Target, a GatB/YqeY domain-containing protein from an unclassified Treponema (possibly one domain of it): MEYTIKAFTMERLKIRKENPVRSNVLLMLADAVKSITIDERRPETEADFKKCALKMYQETQNTIAEYKKGGAATDELEEELRIIEEFMPKMLSADEMTAAAKKVIDSLPEADRNLKNIMPKLKEIEGFDMKSAKSIIEGLLK

Starting minibinder, 66 residues: SDEDEVFEEVLRRVREMLELAESASAEELRLAEIRLVRVGKGRDDAEYRELLRALRYARYRARARQ

Predicted structure:
Amino acid sequence: MEYTIKAFTMERLKIRKENPVRSNVLLMLADAVKSITIDERRPETEADFKKCALKMYQETQNTIAEYKKGGAATDELEEELRIIEEFMPKMLSADEMTAAAKKVIDSLPEADRNLKNIMPKLKEIEGFDMKSAKSIIEGLLK
Amino acid sequence: SDEDEVFEEVLRRVREMLELAESASAEELRLAEIRLVRVGKGRDDAEYRELLRALRYARYRARARQ
């Protein structure tokens, strides 16, 4: 599917009755990208969809944890995760993340090699799992 | 039964909240979602699933307004 707000909006309306779960995911992704592009006053890109999909994936995992604490069924949310995965960036492996983080650290003066300066730079790397970032940085700075 | 009455009352309250969802906070919508999940546990009900999807969407939009 084309990575445009129009394409996502048209597709979600087309499938709304036959696949309401997928329709809702596509709507949420289109709205998230639209919000970014309005704020930044620019057209949307494929990268916008990938970033929003990754964030939505992580938020959906948190919602699943909430439902499990309450003993609720999570089957529909797990289907949402599978749909969101179609639009996510390719995630870096543990080895790839370690190598990328080391490269960022090495690019900084020794005095600037701290979490405050490193974390924002890792956040810009496509496919970097920011849940692992602190642990990787701390391991490399030892 | 009393459980069915509570379930239907929660559905009604969620419908009312969704009519005003654009003025609801993300926390209010989260609490409504949790309440609906608790009373709908174990039910195979189409409206329950539709309302959950609507609450998740409304909660998502409310976070964007913050």

The target site was mostly helical, with acidic residues (D31, E59, E66, E76, E80) alongside the more hydrophobic M28, M56, Y67 and L77. The binder met it with helices 2 and 3. All structures and binding outcomes here were computed, not measured. Each mutant was compared with the parent sequence, meaning the best design up to that point.

The first mutant swapped E to D at position 33 (helix 2) and R to Y at position 49 (helix 3). Binder E33 had hydrogen-bonded to target Y67, and binder R49 had paired with target D75 and E76. It was predicted to bind worse. No reliable pose emerged, so neither swap could be singled out.

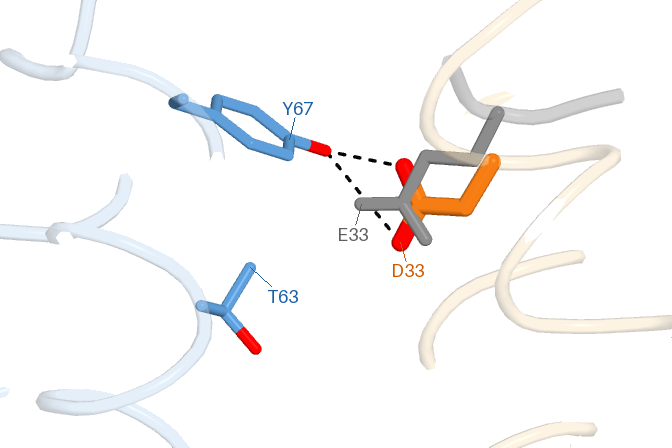
E to D at position 33, with the old side chain gray, the new one orange, and target T63 and Y67 blue. Only one of the repeated predictions is pictured each time, with dashes for its possible hydrogen bonds; some don't hold up in repeat predictions, and the text doesn't count them.

Next came R to S at position 56 and R to G at position 61, in helix 3. Binder R56 had salt-bridged target E76 and E80, hydrogen-bonded to Y67 and rested against L77; binder R61 had paired with target D31. The combination was computed to be unfavorable. Its placement was uncertain, plausibly because two charges suited to this acidic surface were gone.

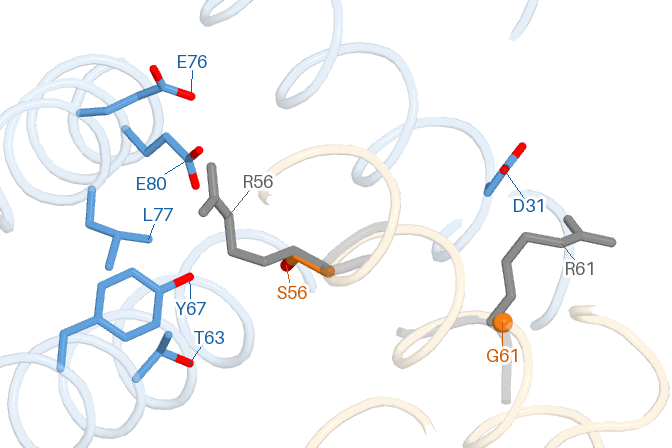
R to S at position 56 and R to G at position 61, overlaid on the parent pose near target D31, E76 and E80.

Swapping R to F at position 56 altered that same well-connected arginine alone. Predicted binding was far worse, with no dependable pose. An aromatic ring can pack, but presumably could not replace the salt bridges and hydrogen bond.

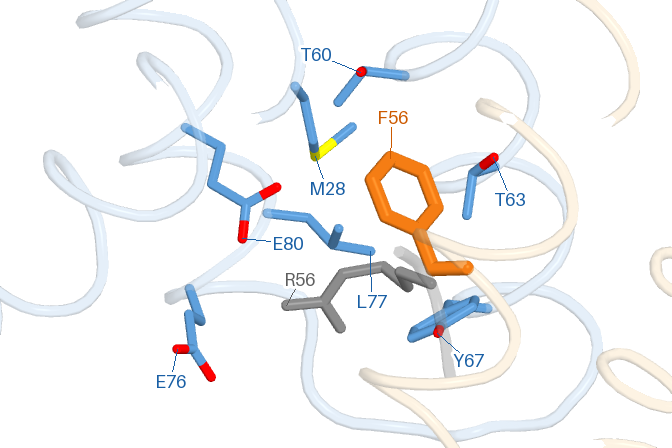
R to F at position 56, near target Y67, E76, L77 and E80.

E to F at position 33 replaced the glutamate bonded to target Y67. The modelled interface deteriorated. The ring lay against target E66 and Y67, but the hydrogen bond vanished, and binder R56 lost its bonds to target Y67 and E76. New contacts, here and elsewhere, apparently did not repay those losses.

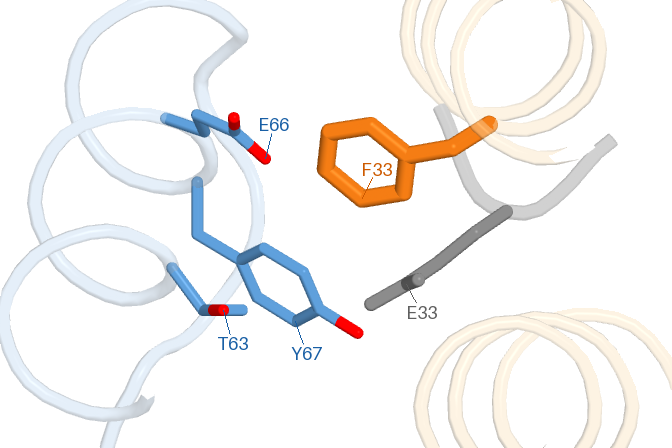
E to F at position 33, beside target T63, E66 and Y67.

In helix 3, R to N at position 53 changed a residue that touched target P20 and salt-bridged E76. This was computed to be strongly unfavorable. No pose was trustworthy; short, neutral asparagine probably could not substitute for the charge pairing.

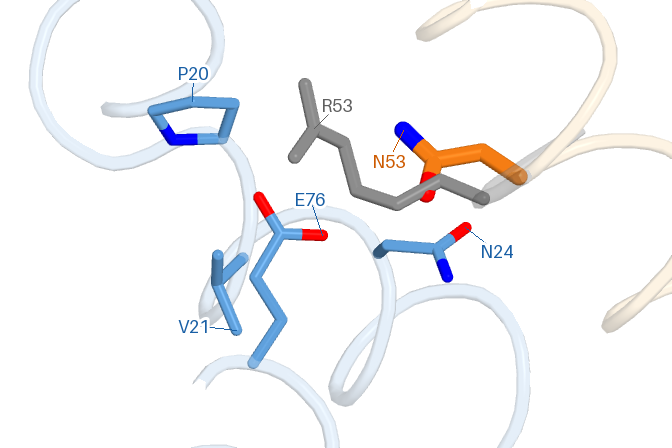
R to N at position 53, near target P20, N24 and E76.

Another mutant combined K to F at position 41, a loop residue lying against target G71, with R to K at position 59, the helix 3 partner of target E66. It was predicted to bind much worse. Without a settled pose, the contacts offered no explanation.

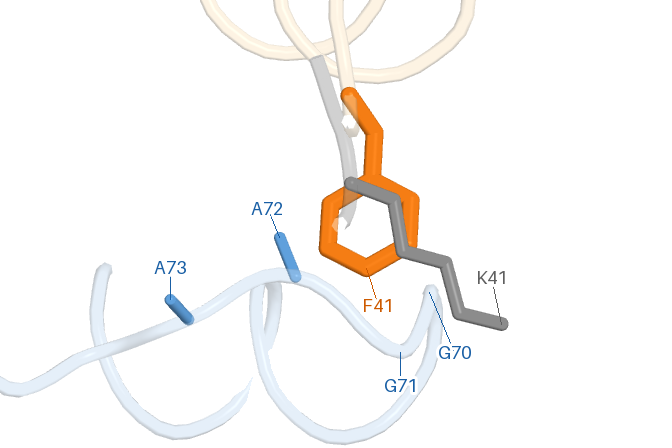
K to F at position 41, near target G70, G71 and A72.

L to S at position 52 and R to H at position 53 changed neighbours that had, respectively, grazed target Y67 and paired with target E76. The swaps were computed to be unfavorable. The pose was unresolved; histidine's usual lack of charge may have contributed, though its effect was not isolated.

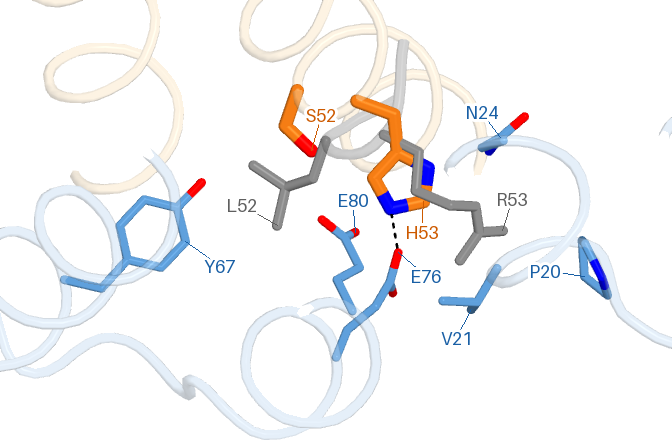
L to S at position 52 and R to H at position 53, near target P20, Y67 and E76.

On helix 2, R to K at position 30 replaced a side chain that only brushed target E66. Predicted binding was essentially unchanged, and the parent sequence stayed. Lysine kept both the charge and the marginal contact.

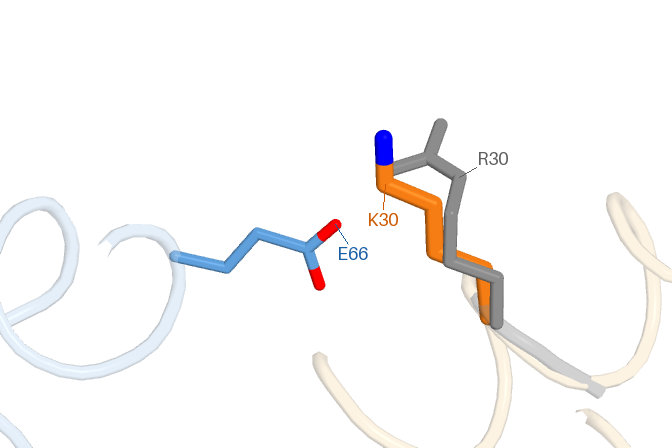
R to K at position 30, beside target E66.

R to I at position 53 again changed the arginine next to target P20 and E76. The mutant was predicted to bind worse and could not be placed reliably. Like asparagine and histidine, isoleucine suggested a need for a long, positive side chain here.

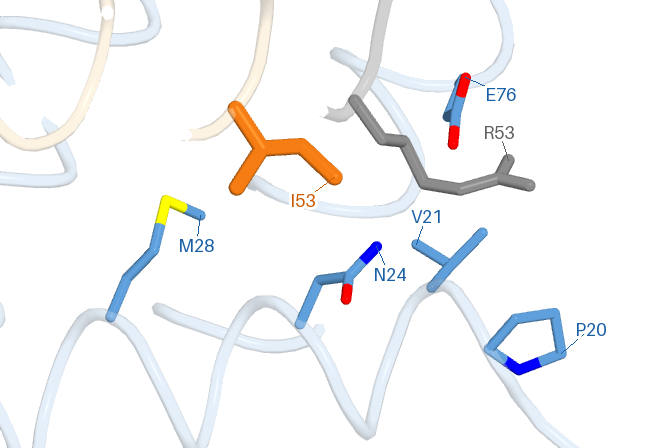
R to I at position 53, near target P20, M28 and E76.

R to Y at position 30 came with I to L at position 34, also in helix 2. The arginine had skimmed target E66, while the isoleucine had no consistent partner. The modelled interface improved, and this became the parent sequence. Binder Y30 hydrogen-bonded to target T63, and binder L34 leaned on target E66. The pose shifted, bringing binder V37 to target G70 and binder Y57 to target N24, while binder R49 lost its salt bridges. Closer seating of helix 2 may explain the gain, which could not be assigned to either swap.

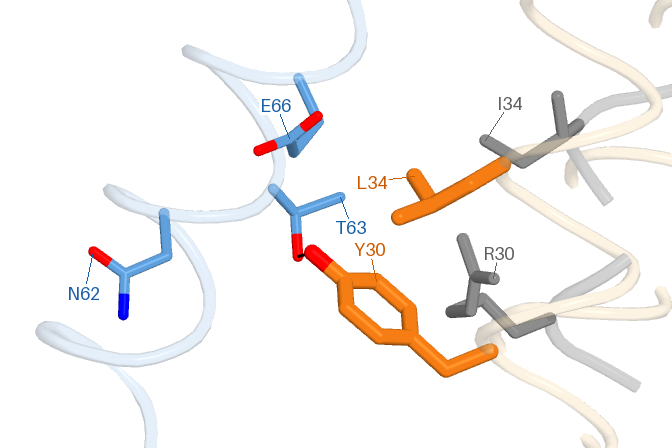
R to Y at position 30 and I to L at position 34, near target N62, T63 and E66.

On that background, K to L at position 41 replaced a loop lysine now lightly touching target G70 and G71. The modelled interface deteriorated sharply. Leucine contacted target G70 and A72, but binder V37 lost both, and binder L34 left target E66. The loop seemed to gain its contacts at the expense of helix 2.

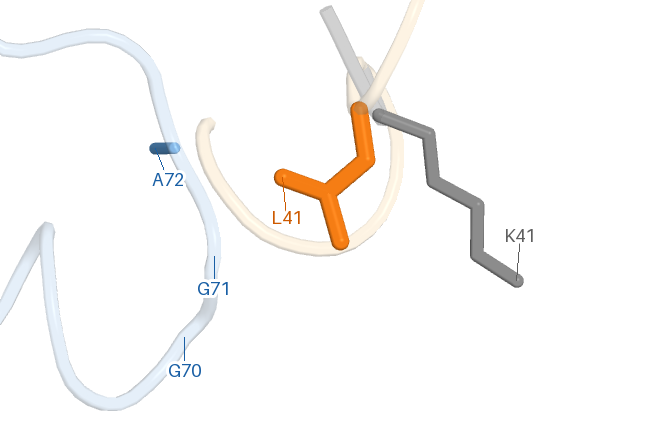
K to L at position 41 near target G70, G71 and A72, with the old binder overlaid on the new pose.

K to L at position 41 was then paired with Y to Q at position 57, whose helix 3 tyrosine had touched and hydrogen-bonded to target N24. Predicted binding fell steeply, and no clear pose remained. Since the loop swap was damaging alone, glutamine's share was unknown.

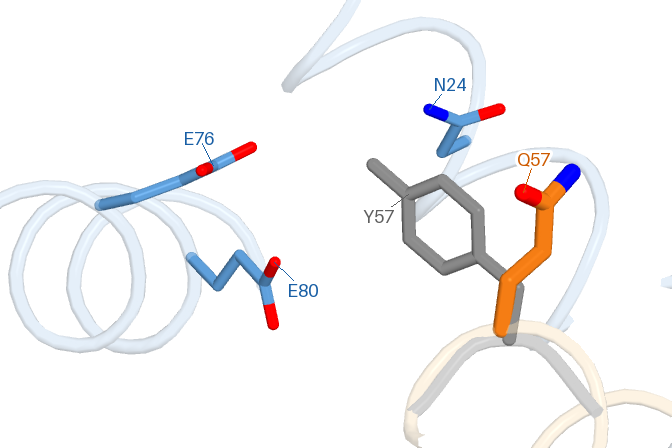
Y to Q at position 57, overlaid on the parent pose near target N24, E76 and E80.

At the binder's C-terminus, Q to E at position 66 changed a residue in faint contact with target S35. The swap was computed to be neutral and was not kept. The glutamate found no steady partner, and a new salt bridge from binder R59 to target E59 brought no evident benefit.

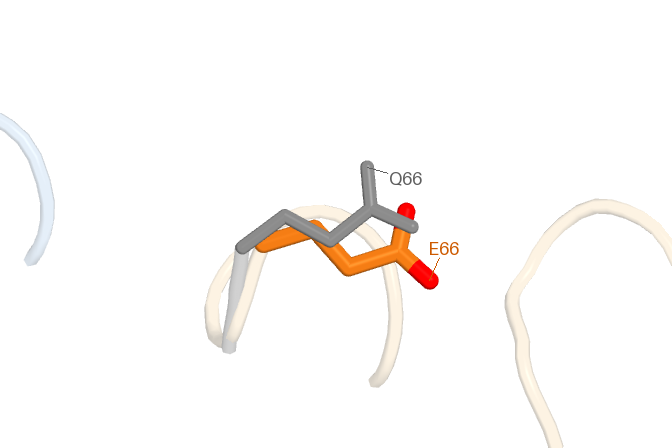
Q to E at position 66, with no target residue near enough to draw.

V to F at position 37 accompanied A to G at position 64. The helix 2 valine had nestled against target Y67, G70 and A72; the helix 3 alanine had touched target D31 and made a backbone hydrogen bond with S35. The mutant was predicted to bind far worse. Its pose was uncertain; crowding by phenylalanine or helix loosening by glycine could have been responsible.

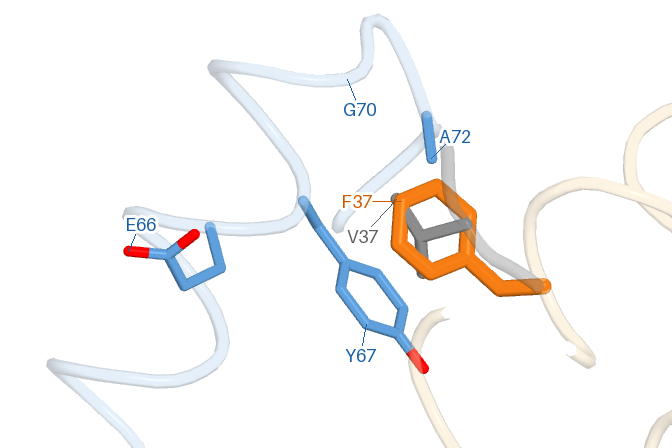
V to F at position 37, near target Y67, G70 and A72.

R to K at position 56 and Y to F at position 57 changed the arginine engaging target Y67, E76, L77 and E80 and the tyrosine bonded to target N24. Together they were computed to be highly unfavorable. Lysine kept the salt bridges but lost target Y67 and L77, phenylalanine lay on target L27 and M28, and binder V37 lost target G70 and A72. Charge alone may not suffice at position 56, although the swaps were not separated.

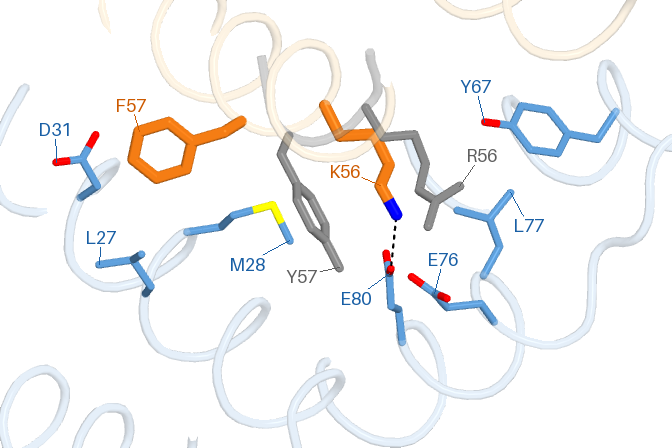
R to K at position 56 and Y to F at position 57, near target M28, Y67, E76 and E80.

Y to I at position 57 replaced only the tyrosine bonded to target N24. This was computed to be favorable and became the parent sequence. Isoleucine fitted against target N24 and M28. Binder Y60 gained contact with target M56 and moved its hydrogen bond from target T60 to E59. A compact hydrophobic side chain probably let helix 3 settle better.

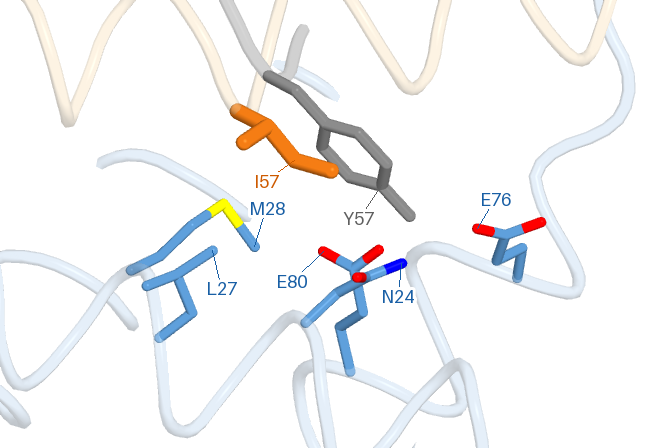
Y to I at position 57, near target N24, L27 and M28.

S to R at position 23, a helix 1 residue without steady target contact, was combined with I to Q at position 57, which had touched target N24 and M28. Predicted binding was much worse, with no reliable pose. Placing a polar amide by the methionine was a plausible cause, but the arginine could not be excluded.

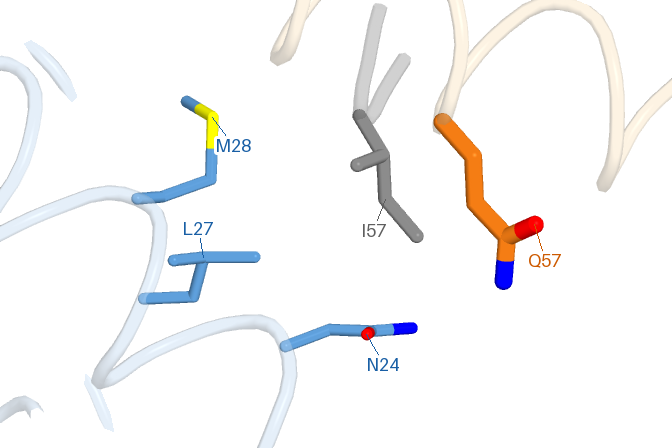
I to Q at position 57, near target N24, L27 and M28.

The best design, predicted to bind far better than the start and with a confidently modelled interface, carried R to Y at position 30, I to L at position 34 and Y to I at position 57: SDEDEVFEEVLRRVREMLELAESASAEELYLAELRLVRVGKGRDDAEYRELLRALRIARYRARARQ

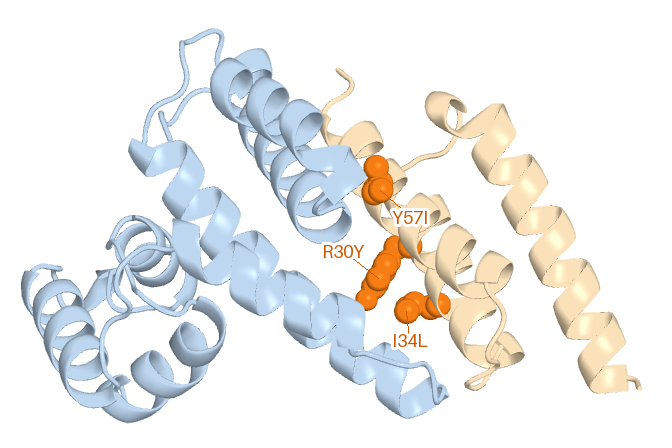
The final complex, with the target pale blue, the binder pale orange and the changed side chains as orange spheres.

Overall, the predictions favored helix 3 arginines facing the target's acids: binder R53 at target E76 and binder R56 at target E76, E80 and Y67, with binder R61 and R63 retained at target D31 and E59. They favored compact, hydrophobic I57 beside Y60 on the binder, both covering target M28. On helix 2, they favored the Y30 and L34 pair, with E33 hydrogen-bonding to target Y67 and the binder's small V37 near target G70. They disfavored removing the charge at positions 53 or 56, phenylalanine at 33 and leucine at 41. Bulk at 37, glycine in helix 3 and glutamine at 57 also fared poorly, but were seen only alongside other swaps.